# Fitting an antibody to a BRCT domain

How do you grip a surface where hydrophobic side chains sit among charges of both signs, beside a loop with exposed backbone? Each polar group you cover gives up water and needs something in return. That is the problem posed by this site on the BRCT domain of DNA ligase from Rickettsia akari.

Here is the target: RAQSSLTGKIVVFTGSLPTISRAEVKATAEKLGAKVAASVSSNTDLVVAGLDAGSKLQKAKELNIKIIDEEEWLTLIKNA

And here is our starting antibody Fv: VH: EVTLKESGPALVKPTQTLTLTCTFSGFSGDMDYIKVGWIRQPPGKALEWLANIFFIDLKFYNPSLKNRLTISKDTSKNQVVLTMTNMDPVDTATYYCARIIGNYFDVWGQGTMVTVSS VL: DIQMTQSPSSLSASVGDRVTITCLASEDIKDELAWYQQKPGKAPKLLIYAADKLQSGVPSRFSGSGSGTDYTLTISSLQPEDFATYYCQQDDTLFSTFGGGTKVEIK

A model of the two together, with the target as the first chain:
């Protein structure tokens, strides 16, 4: 795929995703052209939040960054 | 209830290519979200991981065997296929497929014994 | 490449004994560790995932513990059906690795 909806986007994963390991979700995002960051900033385009998401989720809310859950992530990557 | 079943030849000659198929049944969800690993076990020996296939055709292989292994998924047929080239008697083993959830294999097939012998 | 060293390779125990099996990873695997039980002629069965979480349908006498590189499976009171071989497995990377197995035999 020459381009996806995630190409060039900065994505942060936080919390535990019920069916996807940290390594898998990072590799998937990178295959789709995303940049995976360890922390949320004003440059973050998307936060994917699992269970017990903590301070990264709170910061995403404060910065008005788009937040999705695992089900939404799975739909996004299928359609990308 | 999801079940997996391995199929393929019971006997393979040295140098031949082994093709194994893992078929899913009892599944009502979207096959695009199924992730599968292949694991083998020589008689009386430990489990040895071979390959994983994840979403969007993301694939990983045991580094010691990567030049011999190919994994593919055909979601329209509810199947995952493993090929292993240049078989040798040391590759005699029971071969399992298993569903990946998170970091682990939660549903396993019954296994298929493959003997490599002249 | 992560290597898993499982010990002991075998042990003999009696019904009712507390059994402990260890798995040592060559580097920190961040609790991404599972334990499997395998009986002769059967496929492995998942017991513990994420180091300490019990899979549905598994008896509470099984427990997992540990962190970093050191992980333990404990059977608090061994039952006749628990005589089997046990494997640990890491998947912190996308390259799965199994331990060498621990055979638990009746004394």
């Amino acid at each position: 795929r020459a381009q996806s909806s995630l190409t060039g986007k900065i994505v942060v994963f936080t919390g535990s995703l019920p069916t996807i390991s940290r390594a898998e979700v990072k590799a998937t995002a990178e295959k789709l052209g995303a940049k995976v960051a360890a922390s949320v900033s004003s440059n973050t385009d998307l936060v994917v939040a699992g269970l017990d998401a903590g301070s990264k989720l709170q910061k995403a809310k404060e910065l008005n960054i788009k937040i999705i859950d695992e089900e939404e992530w799975l739909t996004l990557i299928k359609n990308a | 209830e999801v079940t997996l079943k391995e199929s393929g030849p019971a006997l393979v000659k040295p140098t031949q290519t082994l093709t194994l198929t893992c078929t899913f049944s009892g599944f009502s969800g979207d096959m695009d979200y199924i992730k599968v690993g292949w694991i083998r076990q020589p008689p009386g020996k430990a489990l040895e991981w071979l390959a994983n296939i994840f979403f969007i055709d993301l694939k990983f292989y045991n580094p010691s065997l990567k030049n011999r292994l190919t994994i593919s998924k055909d979601t329209s047929k509810n199947q995952v296929v493993l090929t292993m080239t240049n078989m040798d008697p040391v590759d005699t083993a029971t071969y399992y497929c298993a569903r990946i959830i998170g970091n682990y294999f939660d549903v396993w097939g019954q296994g298929t014994m493959v003997t490599v012998s002249s | 490449d992560i290597q898993m060293t499982q010990s002991p390779s075998s042990l003999s125990a009696s019904v009712g004994d507390r059994v402990t099996i260890t798995c040592l990873a060559s580097e920190d695997i961040k609790d991404e560790l599972a334990w499997y039980q395998q009986k002769p002629g059967k496929a492995p069965k998942l017991l513990i995932y994420a180091a300490d979480k019990l899979q549905s349908g598994v008896p509470s006498r099984f427990s997992g513990s540990g962190s970093g590189t050191d992980y333990t499976l404990t059977i608090s009171s061994l039952q006749p059906e628990d005589f089997a071989t046990y494997y640990c497995q890491q998947d912190d990377t996308l390259f799965s690795t199994f331990g060498g197995g621990t055979k638990v035999e009746i004394k």

All structures and binding outcomes here come from computation, not measurement. Antibody residues are marked VH or VL and numbered sequentially along each chain; unmarked residues belong to the target. A script makes replacements in the best design so far, which we call the template.

## 1. VH Y33E

We begin with VH Y33E, and predicted affinity decreases sharply. In the template, this CDR-H1 tyrosine rests against L74 and K78 and hydrogen-bonds to the L74 backbone. The variant has no reliable pose, so we can only infer that a charged glutamate covers the leucine poorly.

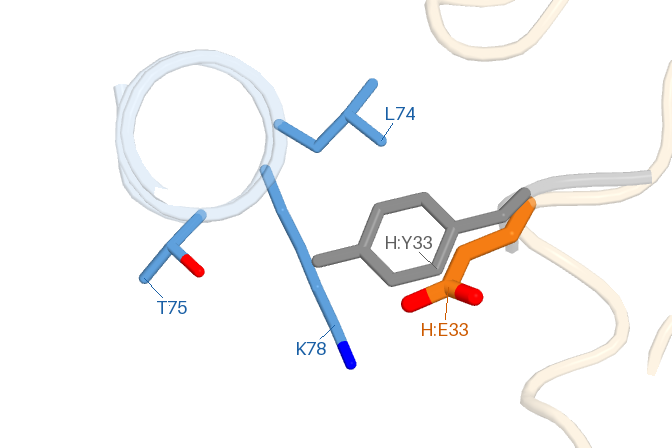
VH Y33E overlaid on the template's pose, with the old side chain gray, the new one orange and target L74, T75 and K78 blue. Throughout, dashed lines are the polar contacts of just the one model drawn; only those that persist from model to model count as bonds in the text.

## 2. VH K35N + VH I56V

With VH K35N + VH I56V, predicted affinity again decreases steeply. The lysine forms a salt bridge with E24 and a hydrogen bond to the T19 backbone, while the isoleucine meets T28, K31 and L32. The new complex is uncertain; losing the positive charge is a plausible cause.

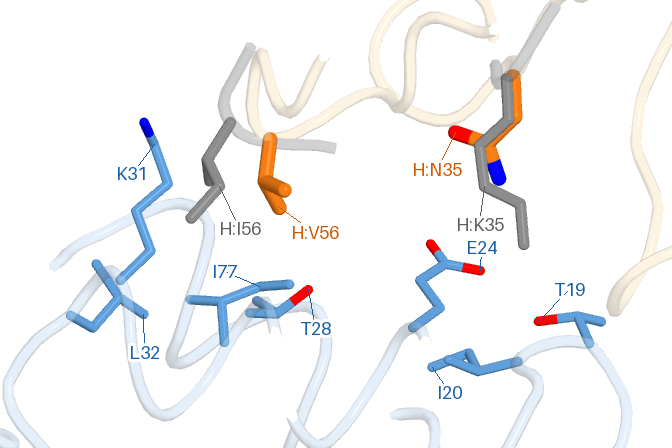
VH K35N + VH I56V overlaid on the template's pose, near target T19, E24, T28, K31 and L32.

## 3. VH L58W + VL L94T

VH L58W + VL L94T brings a large decrease in predicted affinity. VH L58 normally covers A27 and K31, and VL L94 covers A23 and E24. Tryptophan may crowd this helix, or threonine may cover too little, but we have no dependable structure to consult.

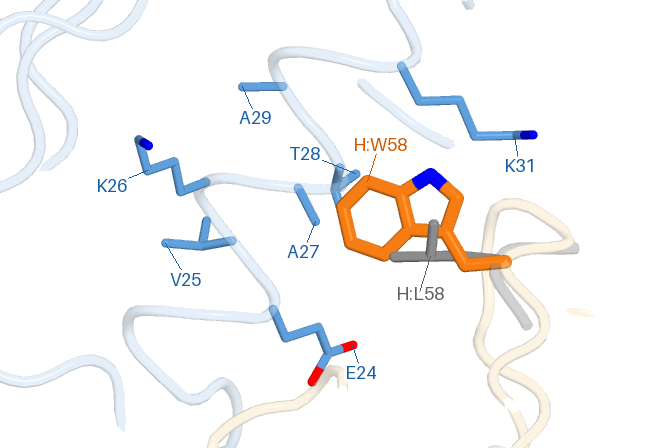
VH L58W overlaid on the template's pose, near target A27, T28 and K31.

## 4. VH N103G

Now take VH N103G: predicted affinity increases, and this becomes our template. Before and after, this CDR-H3 position only grazes S21, so contacts don't explain the gain. Perhaps glycine lets the loop adopt a more comfortable backbone conformation.

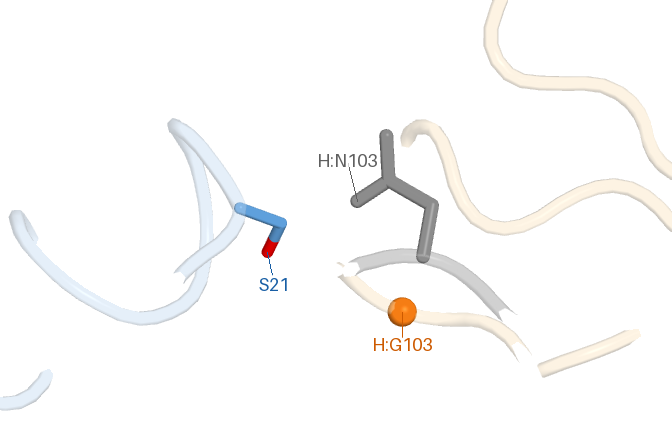
VH N103G beside target S21.

## 5. VH D32E

VH D32E leaves predicted affinity essentially unchanged, and the template stays. Both acids make only marginal contact with K78, so the extra methylene seems to buy nothing.

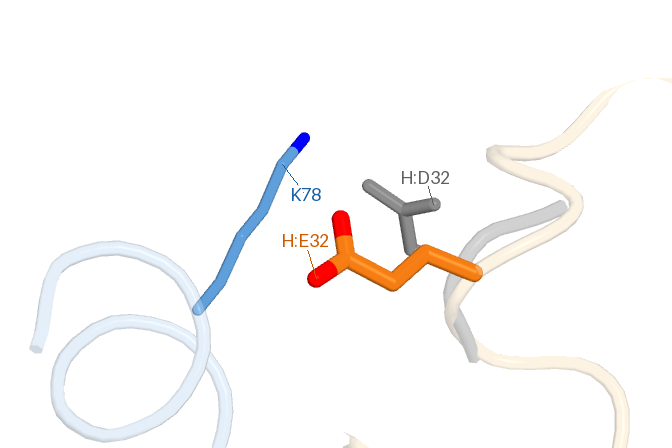
VH D32E beside target K78.

## 6. VH I56L + VH G102L

For VH I56L + VH G102L, predicted affinity holds steady. Leucine at VH 56 trades T28 for I77. Leucine at VH 102 keeps the backbone hydrogen bond to T19 and adds contact with P18, T19 and I20. That extra coverage brings no net benefit, and neither replacement is kept.

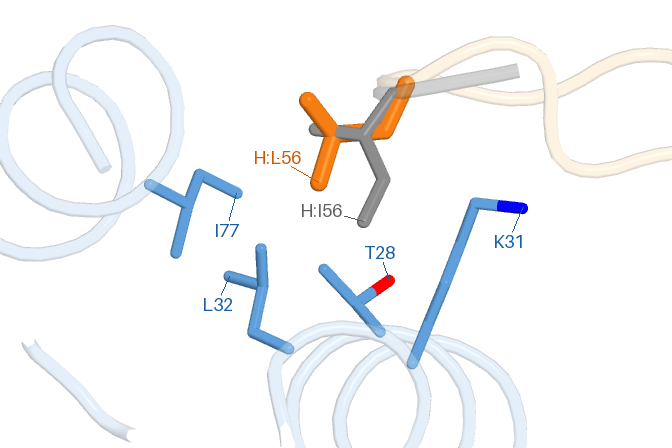
VH I56L among target T28, K31, L32 and I77.

## 7. VH I56V + VL D91H

Next comes VH I56V + VL D91H, with about the same predicted affinity and no change of template. The smaller valine still reaches T28, K31 and L32. At VL 91, in CDR-L3, histidine just brushes S21, as aspartate does.

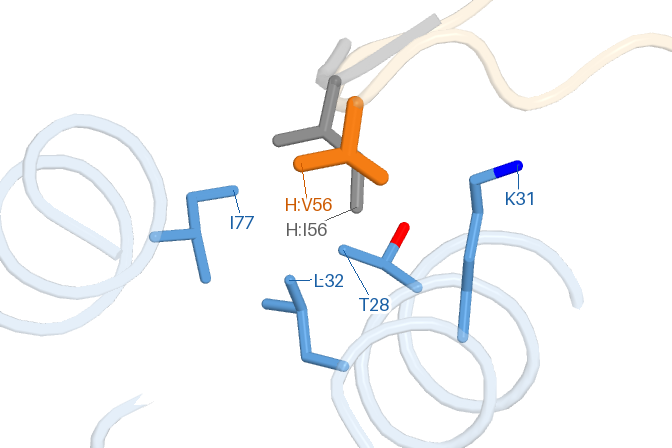
VH I56V among target T28, K31, L32 and I77.

## 8. VH Y33R + VH L58E

With VH Y33R + VH L58E, predicted affinity decreases greatly. Yet the contacts look attractive: arginine forms a salt bridge with E71, and glutamate hydrogen-bonds to T28. Against that, the hydrogen bond to L74 and the contact with A27 disappear. Stripping water from two new charges may cost more than their interactions repay.

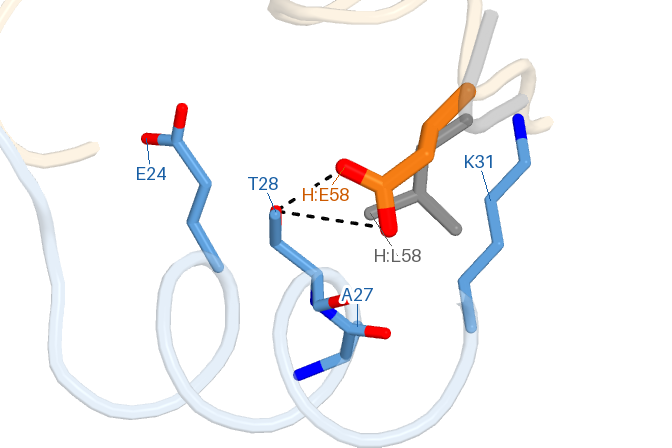
VH L58E near target E24, A27, T28 and K31.

## 9. VH F54I + VH L58R

VH F54I + VH L58R, both in CDR-H2, decreases predicted affinity sharply. We remove an aromatic ring from E24 and put a positive charge where leucine meets K31. Either could hurt, and the variant cannot be placed with confidence.

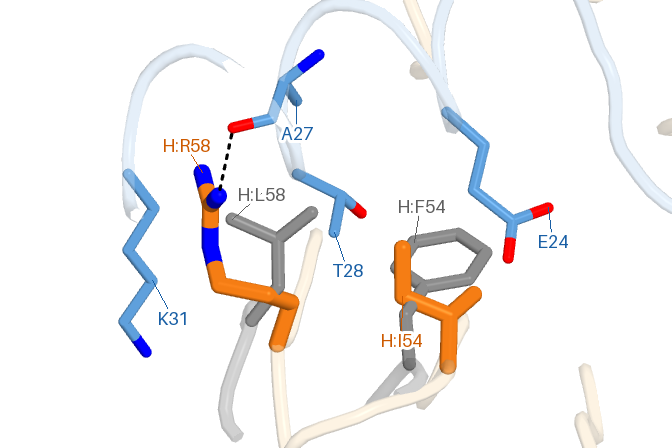
VH F54I + VH L58R with target E24, A27, T28 and K31.

## 10. VH Y33L + VH G102Q

With VH Y33L + VH G102Q, predicted affinity increases, and both replacements enter the template. Leucine loses the tyrosine's hydrogen bond and only skims L74. Glutamine keeps the backbone bond to T19, lies along P18, T19 and I20, and adds hydrogen bonds to the L17 and P18 backbone. Leucine in design 6 covers the same stretch without those added bonds, which suggests they matter, although this pair doesn't isolate them.

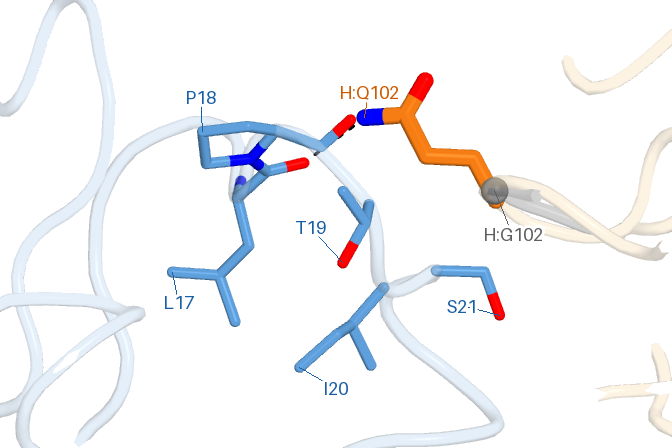
VH G102Q along target L17, P18, T19, I20 and S21.

## 11. VH I56V

On its own, VH I56V leaves predicted affinity level, so isoleucine stays. Valine holds K31 and L32 and exchanges T28 for I77. This tolerance points toward VH K35N as the likelier problem in design 2.

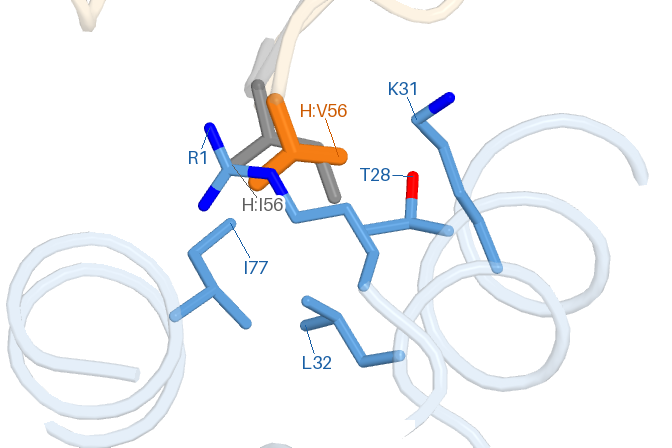
VH I56V near target T28, K31, L32 and I77.

## 12. VH F55R + VH I101H

After VH F55R + VH I101H, we see a large decrease in predicted affinity. The phenylalanine sits against I20, L74 and I77, while the isoleucine lightly touches P18 and T19. That hydrophobic patch seems a poor home for arginine, but with two replacements and no trustworthy pose, the cause remains open.

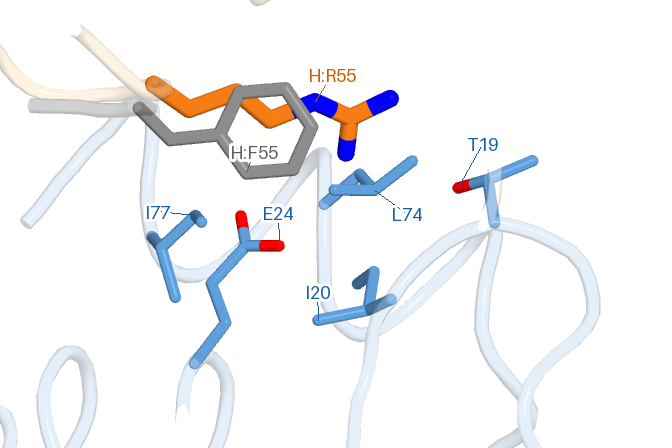
VH F55R overlaid on the template's pose, near target I20, L74 and I77.

## 13. VH F54Y

VH F54Y makes little difference to predicted affinity and is not carried forward. Either ring leans on E24, and the added hydroxyl apparently finds no useful partner.

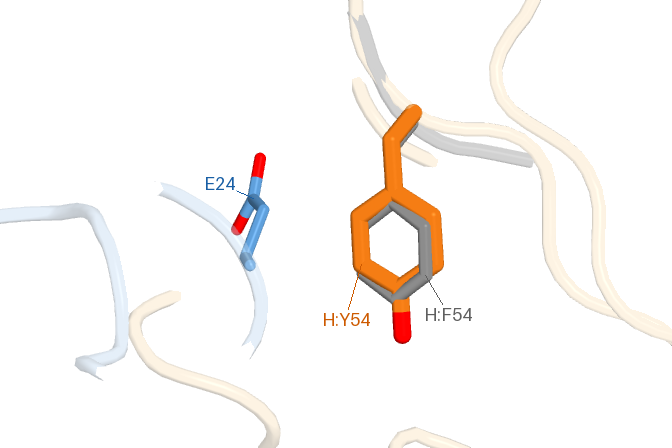
VH F54Y beside target E24.

## 14. VH D30Y + VH Q102V

Try VH D30Y + VH Q102V, and predicted affinity decreases steeply. Tyrosine contacts K78 but gives up the salt bridge. Valine keeps the backbone bond to T19 and gains hydrogen bonding to S21 through its own backbone, but loses the bonds to L17 and P18. Either lost polar interaction could be responsible.

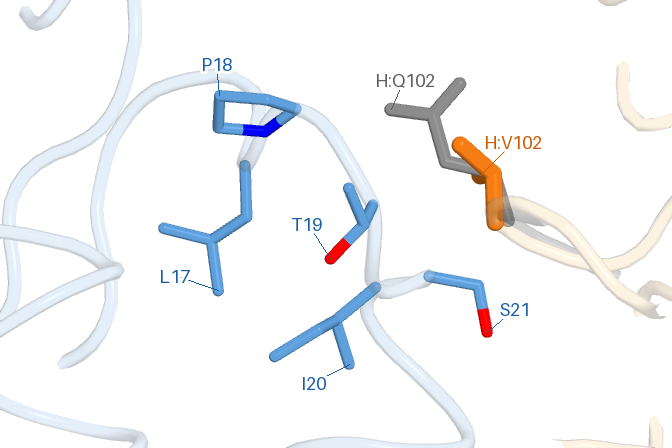
VH Q102V along target L17, P18, T19, I20 and S21.

## 15. VH L58V

With VH L58V, predicted affinity decreases. The shorter, beta-branched valine meets T28 instead of A27. Its neighbours adjust too: VH I56 stops packing against K31, while it and VH D57 gain backbone hydrogen bonds to that lysine. Leucine's shape appears to fit this helix better.

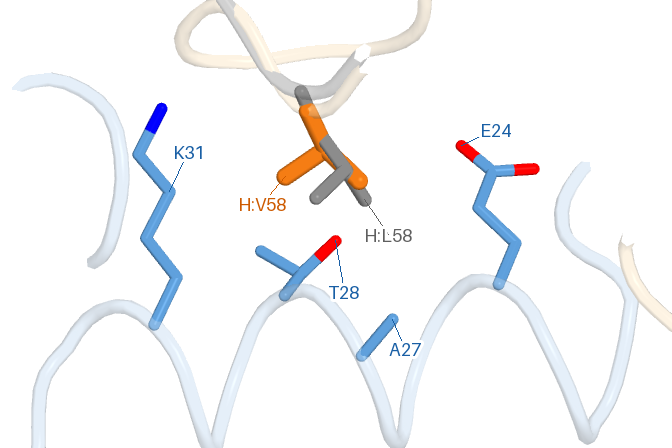
VH L58V near target E24, A27, T28 and K31.

## 16. VH G103N

VH G103N restores the starting residue, and predicted affinity decreases. Contact with S21 remains minimal either way. We have now seen the preference for glycine in two backgrounds, consistent with an effect on the loop itself.

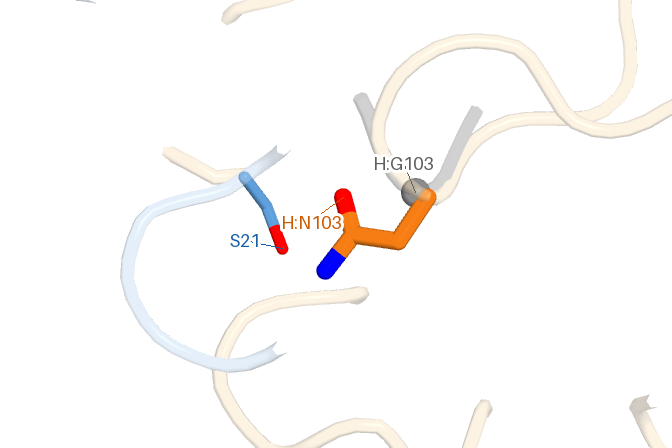
VH G103N beside target S21.

## 17. VH D57W

VH D57W produces a sharp decrease in predicted affinity. Aspartate hardly reaches K31, whereas tryptophan spreads over T28, K31 and L32. But look at the neighbours: VH I56 loses T28 and K31, and VH F55 loses I20. The big ring seems to displace packing that is already there.

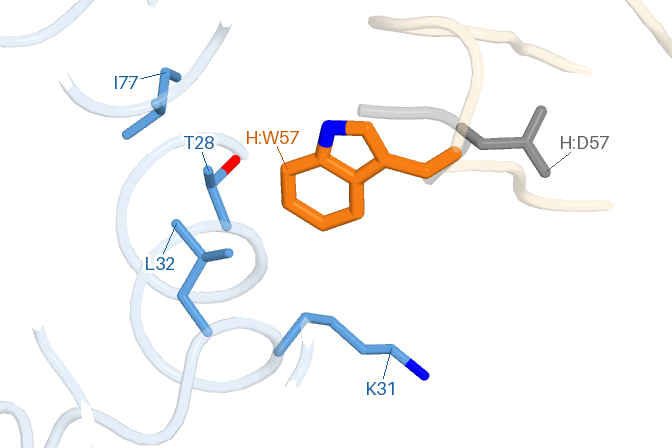
VH D57W among target T28, K31, L32 and I77.

## 18. VH K35R + VH F55P

With VH K35R + VH F55P, predicted affinity increases, and we keep both. Arginine preserves the E24 salt bridge but drops the hydrogen bond to T19. Proline gives up the ring's hydrophobic packing and only brushes E24 and I77, while VH Q102 loses I20. These contacts don't explain the gain. Proline might stiffen CDR-H2, or arginine might pair better with E24.

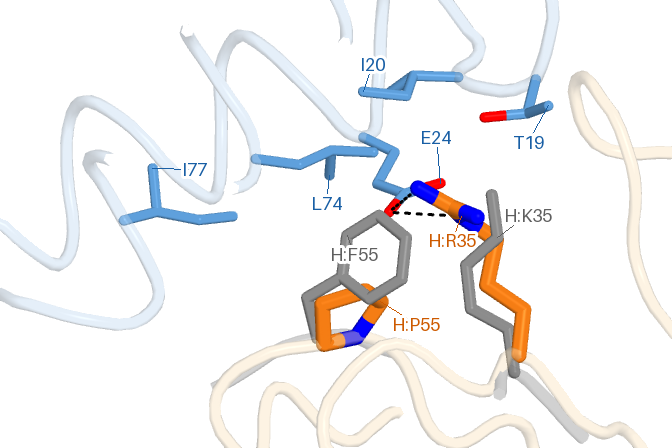
VH K35R + VH F55P near target T19, I20, E24, L74 and I77.

## What this surface asks for

Design 18 is our overall best, carrying VH Y33L + VH K35R + VH F55P + VH G102Q + VH N103G. Its predicted affinity is far above that of the start, and its interface is modelled with confidence.

Here is its sequence: VH: EVTLKESGPALVKPTQTLTLTCTFSGFSGDMDLIRVGWIRQPPGKALEWLANIFPIDLKFYNPSLKNRLTISKDTSKNQVVLTMTNMDPVDTATYYCARIIQGYFDVWGQGTMVTVSS VL: DIQMTQSPSSLSASVGDRVTITCLASEDIKDELAWYQQKPGKAPKLLIYAADKLQSGVPSRFSGSGSGTDYTLTISSLQPEDFATYYCQQDDTLFSTFGGGTKVEIK

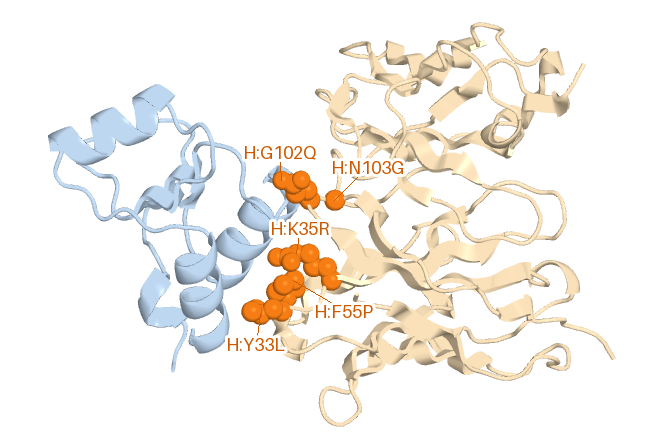
The whole final complex, with the target pale blue, the antibody pale orange and side chains that differ from the start as orange spheres.

So what do the predictions favor? Along the target loop, they favor glutamine at VH 102, bonding to exposed backbone, with glycine beside it at VH 103. On the helices, they favor moderately sized hydrophobic side chains: leucine at VH 58 over A27 and K31, and isoleucine or a similar residue at VH 56 by L32. The best design also places VH L33 against L74, VL L94 against A23 and E24, and an aromatic ring at VH 54 against E24.

Around that packing, charges are paired: VH D30 with K78, VL E32 with R22, and a positive residue at VH 35 with E24. Arginine there is favored together with proline at VH 55, just as VH Q102 is favored together with VH L33.

Finally, the predictions argue against glutamate at VH 33, valine at VH 58 and tryptophan at VH 57. Less directly, the paired replacements warn against removing salt bridges or putting charges at VH 55 and VH 58. On this surface, an added contact seems worth having only when it suits the local chemistry and leaves its neighbours room.